# Substitutions in a Helical Minibinder Against a DUF5085 Family Protein

## Target, site and starting design

The target was a DUF5085 family protein from Eubacteriales; the sequence used may be one domain of it.

Target sequence: MINYMKKNNVEYFNLVRYRNWIRQEKLSTLYDELNRVINGNNAKKCGPLISCTHFLRKNGEAIELDFEIMVPIDKDIPLTLEFCMCDKFYIEKVLDIHVVTSKFSFEKEMTEINQYIRENNILPKTATYSFLEKDDNEMIDTHIIFGI

The binder was an 84-residue minibinder, and every substitution below was made in it.

Starting design: EEEEYFPKSDIGFYRKLEKKGNEKLKEYLKKYNQLSLAVTAYLFLTRTADPDSEEDQKLYKRTEERFLEIAEAFKKFIEKLKKQ

A model of the two together, with the target as the first chain:
């Protein structure tokens, strides 16, 4: 299921944030580390996991991503080597594409989204963000969001 | 911090595209958006593919191959833009 919605803005506050070049195979470790830092400081997530791949490159055989993740939390955590606090995440005037699907259909639905953007002459003005609301072994509930 | 929603390391690249005209910037953002959607599908499987499921691993590898093809096409597109 894909639902397209224009919104005046997207806004979240008090986020723990990572952004760095990272090898693709290290992403699951990064998610685990983020969870450990949040839980280890007795903080709780109070919004979606926000992610963005800003760039990619090959370094020999390795694929590296300029990767950003953020999650709103209910209190500050100490600065670490990899994680810092970010006061605000904000994009004015967005297309919000709500996707509820299975992992087996997800690539097909991304293809449909690409076609929708092209056919409607939608011009992205920002990087494209993925907001994970919920997933399980069978179903994904996510938003694809970018400025227009 | 709001400034970091755009890749600051590539501000010079955006300025070069703007000098070539708004149509080049529009073309870049459209191609980047397509790449971002492919990355989104790939990264989702990185998190959700069961390492013990042969079916999940086949899906993951096929999605990775398509992602790499799109990434290579995007790299060639950028090289072409720099030569214009």
């Amino acid at each position: 299921m894909i639902n397209y919605m224009k919104k005046n803005n997207v806004e979240y506050f008090n986020l723990v944030r990572y952004r760095n070049w990272i090898r693709q195979e290290k992403l699951s470790t990064l998610y685990d580390e983020l969870n450990r830092v949040i839980n280890g400081n007795n903080a709780k997530k109070c919004g979606p996991l926000i992610s963005c791949t800003h760039f990619l490159r090959k370094n020999g055989e390795a694929i590296e991503l300029d990767f950003e993740i953020m999650v709103p939390i209910d209190k500050d955590i100490p600065l670490t080597l990899e994680f810092c606090m970010c006061d605000k995440f904000y994009i004015e005037k967005v297309l919000d594409i709500h996707v509820v699907t299975s992992k087996f259909s997800f690539e097909k639905e991304m293809t449909e989204i690409n076609q929708y953007i092209r056919e409607n002459n939608i011009l992205p003005k920002t990087a494209t963000y993925s907001f994970l609301e919920k997933d399980d072994n069978e179903m994904i509930d996510t938003h694809i969001i970018f400025g227009i | 911090e709001e400034e970091e929603y755009f890749p600051k390391s590539d501000i010079g690249f955006y300025r070069k595209l703007e000098k070539k005209g708004n149509e080049k910037l529009k073309e870049y953002l459209k191609k980047y958006n397509q790449l971002s959607l492919a990355v989104t599908a790939y990264l989702f499987l990185t998190r959700t593919a069961d390492p013990d499921s042969e079916e999940d691993q086949k899906l993951y590898k096929r999605t990775e191959e398509r992602f790499l093809e799109i990434a290579e096409a995007f790299k060639k597109f950028i090289e072409k833009l720099k030569k214009q």

The site combined a nonpolar floor with a charged rim. Strand residues Phe55, Leu56, Leu65 and Phe67 and helix residues Phe106, Met110 and Ile113 supplied most of the floor, while Lys103 and Glu107 supplied charge. A loop, from Leu123 to Thr128, closed one edge. The starting binder covered this surface mainly with its second helix: Leu37 sat on Met110, Ile113 and Ile144, and Leu43 on Leu27, Leu65 and Phe67. Its third helix added Asp56, paired with Lys103, and Arg66, paired with Glu107.

Structures and binding effects alike were computed, not measured. Each mutant was compared with the template, meaning the best design so far.

## 1. Tyr5Asn, Phe6Tyr and Leu45Ile

This triple mutant was predicted to be about as stable in complex as the template, which was kept. In the template, neither loop residue 5 nor 6 held a steady contact. Asn5 now lay against the target's Thr126, and Tyr6 came near Lys125. In helix 2, Ile45 kept the contact of Leu45 with Lys103, as might be expected of two nonpolar side chains of equal size.

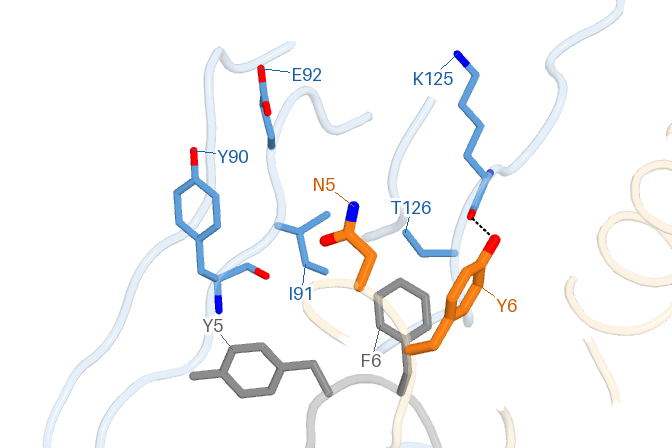
Close-up of Tyr5Asn and Phe6Tyr near the target's Lys125 and Thr126, with old side chains gray, new ones orange and target residues blue; the old binder is laid onto the new pose. These views use one predicted model apiece and draw its polar contacts as dashes; the discussion ignores those that don't recur across predictions.

## 2. Leu37Lys and Ala71Leu

Together these substitutions were predicted to destabilize the complex severely, and the template stayed in place. Leu37, in helix 2, had rested on the target's Met110, Ile113 and Ile144; Ala71, in helix 3, had only grazed Leu56. The mutant gave no reliable bound arrangement, so its new contacts cannot be read. A charged lysine among nonpolar residues is a plausible cause, but the pair was not separated.

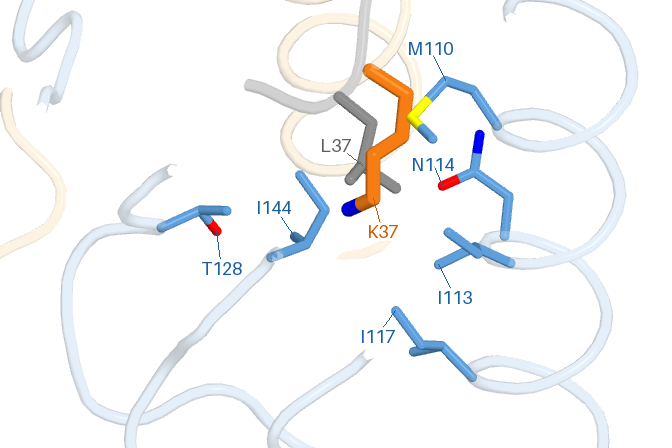
Close-up of Leu37Lys, with the target's Met110, Ile113 and Ile144 among the residues drawn.

## 3. Glu3Gly

The substitution was predicted to stabilize the complex, and the mutant became the template. Glu3, in the N-terminal loop, had no steady partner, and Gly3 made only slight contact with the target's Tyr90. The binder also shifted: Asp10 gained a salt bridge with Arg19, and Leu29 reached Lys125 and Thr126, while Arg47 left Tyr31. Losing an unpaired charge may have helped, though the contacts do not settle the reason.

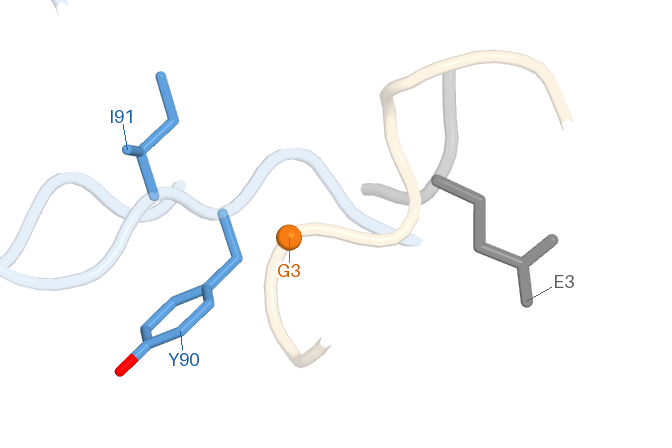
Close-up of Glu3Gly with the target's Tyr90 and Ile91, the old binder laid onto the new pose.

## 4. Glu2Asp and Leu45Ala

This double mutant was predicted to destabilize the complex, so the template was unchanged. Asp2, in the loop, came near the target's Arg57, where Glu2 had touched nothing steadily. In helix 2, Ala45 lost the light contact that Leu45 had made with Lys103. Alanine's smaller side chain probably explains that lost contact, but not necessarily the whole effect, since Leu29 also left Thr126.

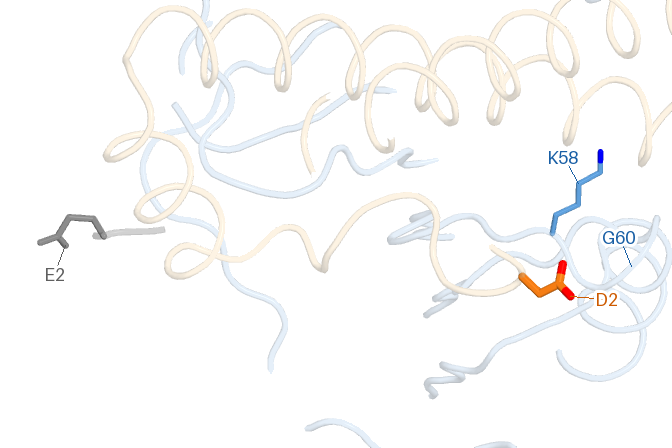
Close-up of Glu2Asp with the target's Lys58 and Gly60, the old binder laid onto the new pose.

## 5. Thr63Asn

Alone, this substitution was predicted to destabilize the complex, and the template was retained. Thr63, in helix 3, had hydrogen-bonded to the target's Glu107; Asn63 only grazed it. Asparagine is also polar, so its different size and shape, rather than a loss of polarity, may have cost the bond. Elsewhere, Lys30 gained Leu123 and Leu29 lost Thr126.

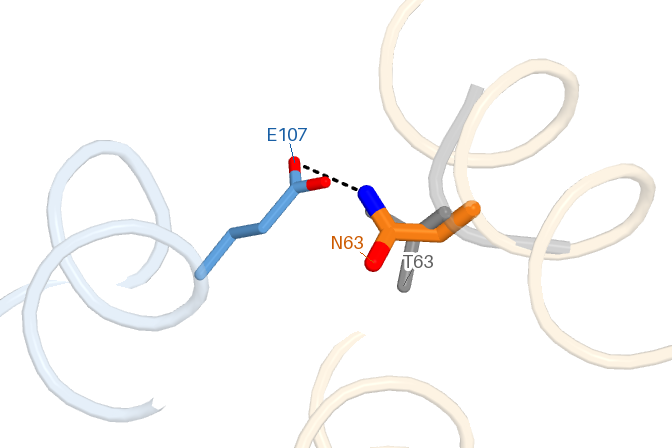
Close-up of Thr63Asn with the target's Glu107.

## 6. Asp10Lys

The mutant was predicted to be less stable in complex than the template, which carried on. Asp10, in the loop before helix 1, had formed a salt bridge with the target's Arg19 and a hydrogen bond to His54. Lys10 kept only faint contact with His54 and Ala127. The likely reason is charge: lysine cannot pair with an arginine and would tend to repel it.

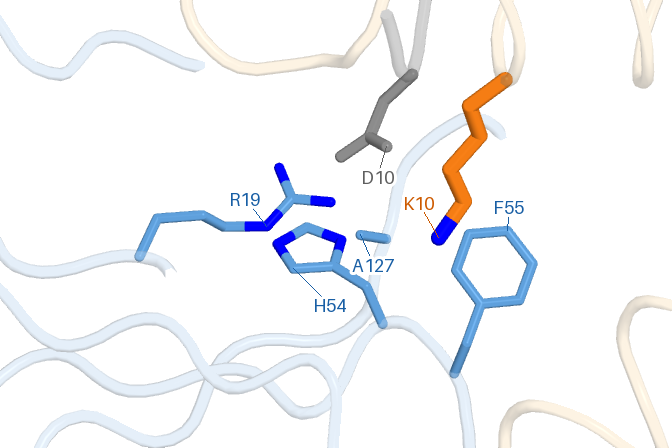
Close-up of Asp10Lys with the target's Arg19, His54, Phe55 and Ala127.

## 7. Leu29Ile and Thr48Trp

The pair was predicted to destabilize the complex, and the template was not replaced. Both residues lie in helix 2. Ile29 kept the target's Pro124 but lost Lys125 and Thr126. Trp48 retained the backbone hydrogen bond to Lys103 and spread over Lys103, Asp135, Asn137 and Ile140. These extra contacts brought no predicted benefit, perhaps because a bulky aromatic ring suits such a largely polar patch poorly. The pose also shifted, and Asp10 lost Arg19.

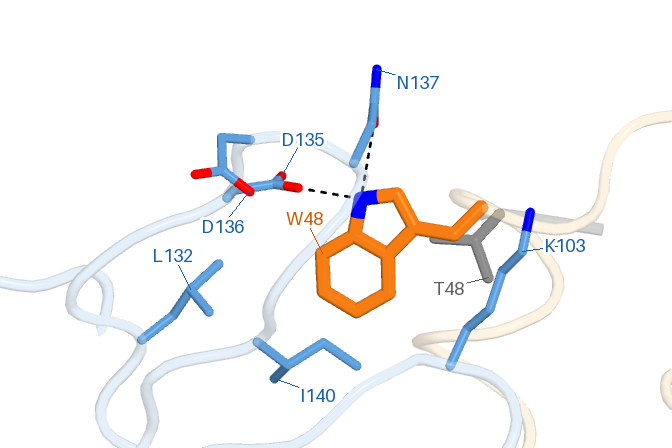
Close-up of Thr48Trp, with the target's Lys103, Asp135, Asn137 and Ile140 among the residues drawn.

## 8. Phe6Ser and Val39Ala

This double mutant was predicted to destabilize the complex by a large margin; the template stood. Phe6, in the loop, had covered the target's Thr126 and Ala127, whereas Ser6 held nothing steadily. In helix 2, Ala39 still met Thr53, as Val39 had. Both substitutions removed nonpolar bulk, which probably weakened the packing, but their shares cannot be separated.

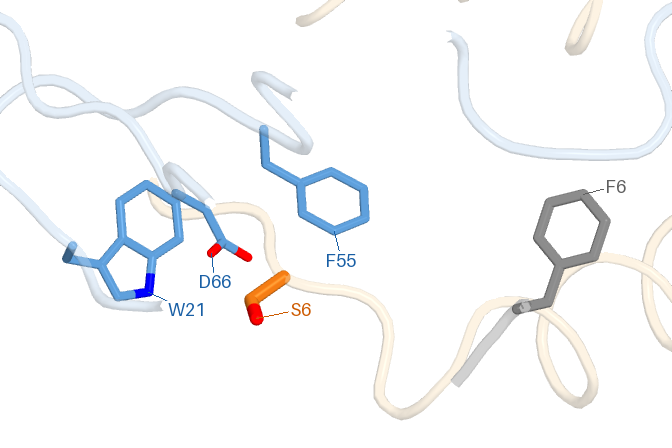
Close-up of Phe6Ser with the target's Trp21, Phe55 and Asp66, the old binder laid onto the new pose.

## 9. Ala41Arg

A strong destabilization of the complex was predicted for this single substitution, and the template remained. Ala41, in helix 2, had rested on the target's Phe106. Arg41 kept that contact, added Met110 and Glu107, and even formed a salt bridge with Glu107. The gain evidently did not pay in the prediction, possibly because a charged chain was forced against nonpolar Phe106 and Met110.

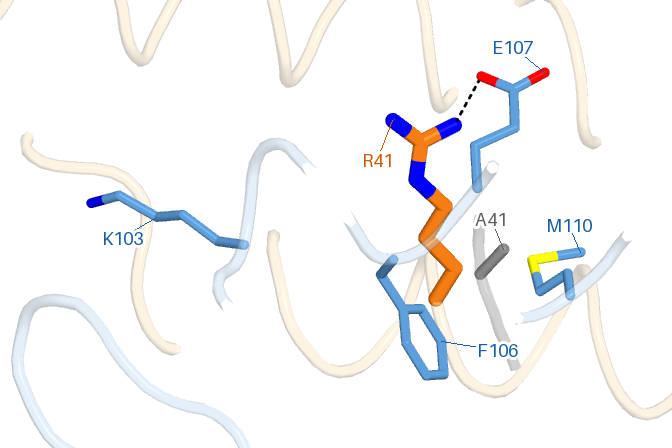
Close-up of Ala41Arg with the target's Lys103, Phe106, Glu107 and Met110.

## 10. Ala41Met

Here the complex was predicted to be neither stabilized nor destabilized appreciably, and the template was kept. Met41 stayed on the target's Phe106 and added Lys103. Asp10 lost Arg19, as it had with Ala41Arg, so that loss alone does not account for the arginine mutant's result. Since methionine is also long, the comparison suggests that charge, more than length, is the problem at position 41.

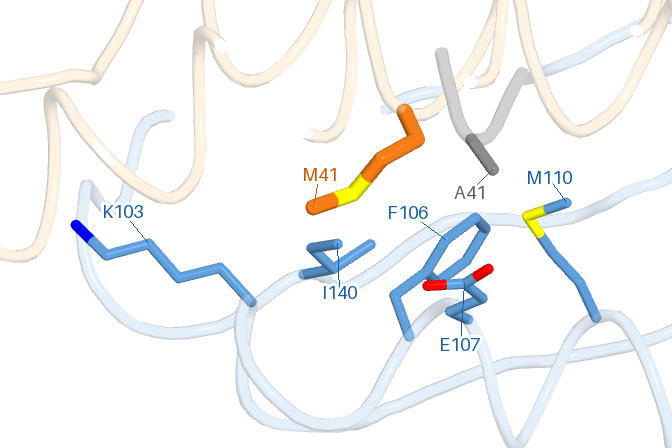
Close-up of Ala41Met, with the target's Lys103, Phe106 and Met110 among the residues drawn.

## 11. Gly3Thr, Tyr42Asn and Leu68Trp

The triple mutant was predicted to destabilize the complex, leaving the template as it was. Thr3 gained a backbone-to-backbone hydrogen bond with the target's Lys58. In helix 2, Asn42 hydrogen-bonded to Gln24, where Tyr42 had packed; in helix 3, Trp68 kept Ile63 and added Lys58. The local contacts thus look favorable and do not explain the result. The pose did shift, separating Asp10 from Arg19 and Leu29 from Lys125 and Thr126.

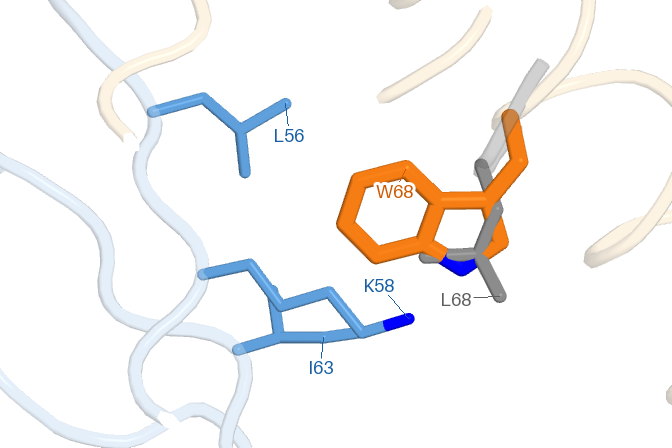
Close-up of Leu68Trp with the target's Leu56, Lys58 and Ile63.

## 12. Tyr5Asn and Asp10Lys

Once combined, these loop substitutions were predicted to destabilize the complex, and the template was retained. Tyr5 had packed on the target's Lys88 and hydrogen-bonded through its own backbone to Tyr129; Asn5 did neither. Lys10 held no steady contact, whereas Asp10 had engaged Arg19 and His54. Loss of the opposite charge facing Arg19 is again a reasonable inference, though only for part of the effect.

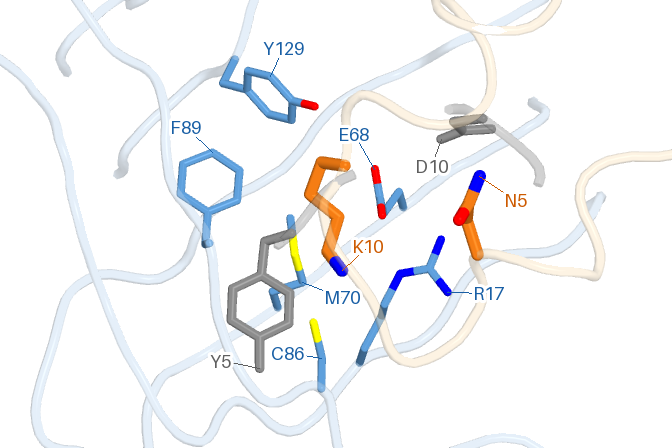
Close-up of Tyr5Asn and Asp10Lys, with the target's Arg17, Cys86 and Tyr129 among the residues drawn; the old binder is laid onto the new pose.

## 13. Tyr5Asp, Phe6Tyr and Lys75Leu

This triple mutant was predicted to stabilize the complex and became the template. Asp5 gave up the contacts of Tyr5 with the target's Lys88 and Tyr129, and Tyr6 exchanged Thr126 and Ala127 for a faint touch on Lys125. In helix 3, Leu75 reached Leu56, Arg57 and Lys58, where Lys75 had met nothing steadily. Replacing a positive charge near Arg57 and Lys58 with a nonpolar chain may have helped, but no single substitution was isolated.

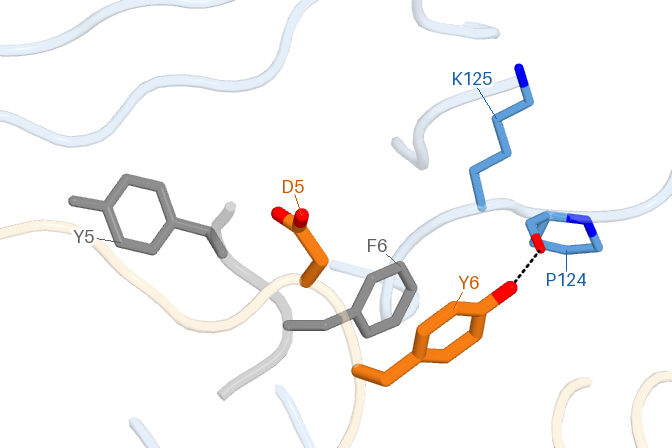
Close-up of Tyr5Asp and Phe6Tyr with the target's Pro124 and Lys125, the old binder laid onto the new pose.

## 14. Asp10Lys and Phe44Met

The pair was predicted to stabilize the complex, and it was carried forward as the template. By this stage Asp10 only grazed the target's Phe55 and no longer paired with Arg19, so lysine had less to lose there than before. In helix 2, Met44 kept Lys103, Phe106 and Ile140 but dropped Asp135. Thr63 regained its hydrogen bond to Glu107. Methionine's nonpolar chain plausibly suits the Phe106 and Ile140 surface, yet the pair leaves the credit undivided.

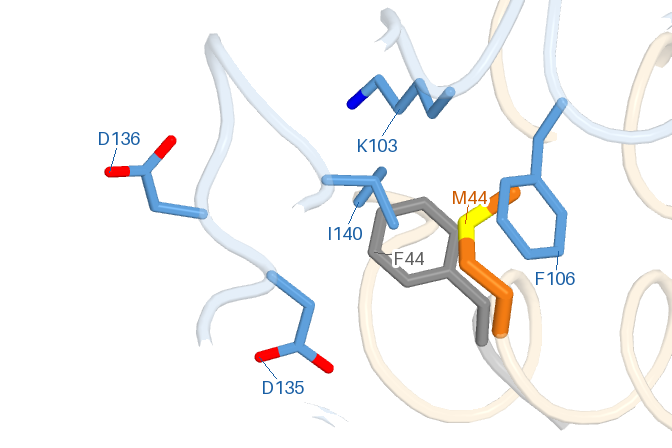
Close-up of Phe44Met, with the target's Lys103, Phe106, Asp135 and Ile140 among the residues drawn.

## 15. Leu43Ile

For this single substitution the predicted stability of the complex hardly moved, and the template was kept. Leu43, in helix 2, had packed on the target's Leu27 and Phe67; Ile43 kept both and added Tyr31. The two side chains are equally large and nonpolar, which probably makes them interchangeable here.

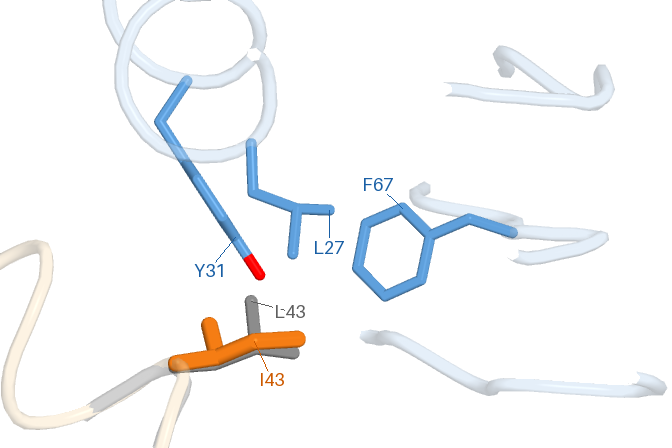
Close-up of Leu43Ile with the target's Leu27, Tyr31 and Phe67.

## 16. Tyr32Phe, Ala41Asn and Leu68Glu

Collectively, the three substitutions were predicted to destabilize the complex, and the template did not change. In helix 2, Tyr32 had hydrogen-bonded to the target's backbone at Thr53 and Thr128; Phe32, lacking the hydroxyl, packed on His54 instead. Asn41 kept Phe106 and Glu107. In helix 3, Glu68 gained a hydrogen bond to Gln24. The lost tyrosine hydroxyl is a likely contributor, not a proven one.

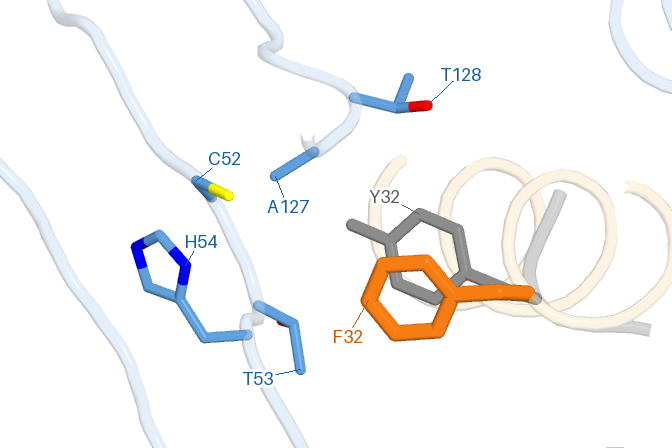
Close-up of Tyr32Phe, with the target's Thr53, His54 and Thr128 among the residues drawn.

## 17. Glu4Lys, Phe13Leu and Thr40Ile

Taken together, these substitutions were predicted to have no clear effect on the stability of the complex; the template was kept. Lys4, in the loop, lost only faint contacts with the target's Cys86 and Lys88. In helix 1, Leu13 still covered Phe55. In helix 2, Ile40 kept Phe106 and exchanged Met110 for Ser130 and Ile144. Nonpolar side chains at 13 and 40 probably preserved enough packing.

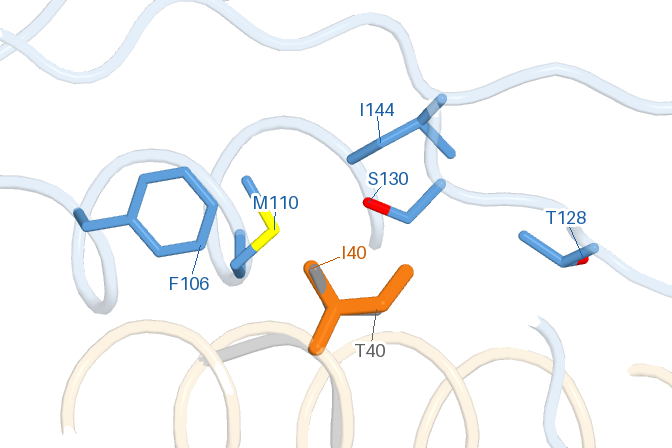
Close-up of Thr40Ile, with the target's Phe106, Met110, Ser130 and Ile144 among the residues drawn.

## 18. Glu4Lys and Arg66Lys

The double mutant was predicted to match the template in stability, and the template was retained. Lys4 again lost its slight contacts with the target's Cys86 and Lys88. In helix 3, Lys66 stayed on Glu107, formed a salt bridge with it and hydrogen-bonded to Thr111, while Thr63 lost its bond to Glu107. Keeping the positive charge opposite Glu107 probably accounts for the tolerance at position 66.

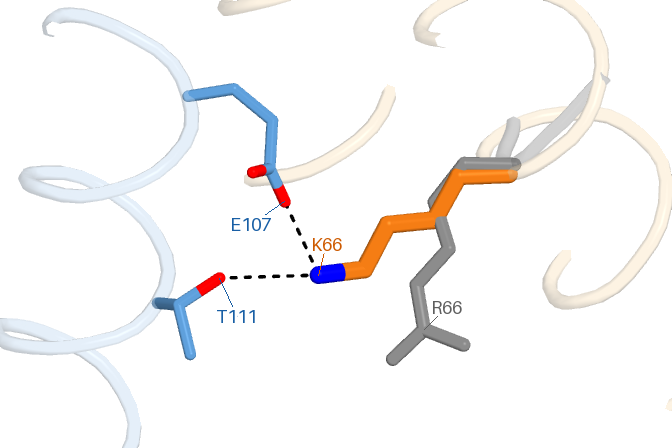
Close-up of Arg66Lys with the target's Glu107 and Thr111.

## The best design

The best design was the template set by Asp10Lys and Phe44Met, which also carried Glu3Gly, Tyr5Asp, Phe6Tyr and Lys75Leu. It was predicted to form a far more stable complex than the starting design.

Final design: EEGEDYPKSKIGFYRKLEKKGNEKLKEYLKKYNQLSLAVTAYLMLTRTADPDSEEDQKLYKRTEERFLEIAEAFLKFIEKLKKQ

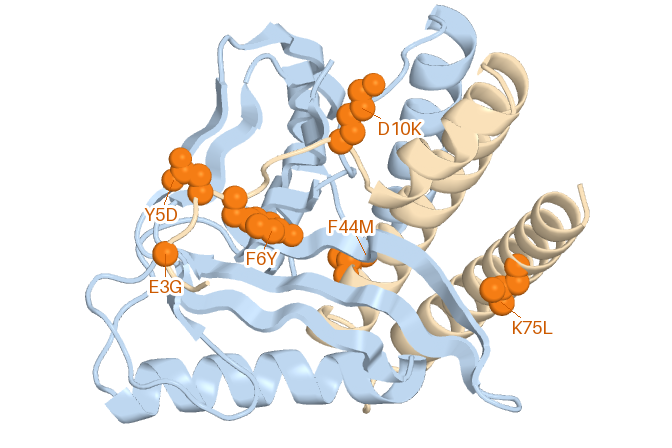
The whole final complex, target pale blue and binder pale orange, with the side chains that differ from the start shown as orange spheres.

## What this target wants from a binder

The predictions favor a second helix that lays nonpolar side chains along the target's floor. Leu37 covers Met110, Ile113, Asn114 and Ile144; Leu43 covers Leu27 and Phe67, where isoleucine serves equally well. Position 44 accepts methionine over Phe106 and Ile140. Position 41 tolerates alanine or methionine, but arginine is best avoided despite its salt bridge. Lysine at 37 is also a poor prospect, though it was tried only alongside Ala71Leu.

Around this core, polar side chains need matching partners. Tyr32 bonds to the backbone of Thr53 and Thr128, Arg47 pairs with Asp135, and Asp56 with Lys103. Near Glu107, threonine is preferred to asparagine at 63, and a positive charge suits 66. On helix 3, Leu75 lies along Leu56, Arg57 and Lys58, a promising choice whose separate value is untested.

The N-terminal loop depends more on context. Glycine was favored over glutamate at 3. Lysine at 10 was unfavorable while Asp10 faced Arg19, but appeared in a favorable pair once that salt bridge was gone. The predictions therefore favor rechecking loop positions whenever the pose shifts, and not counting added contacts as a gain in themselves.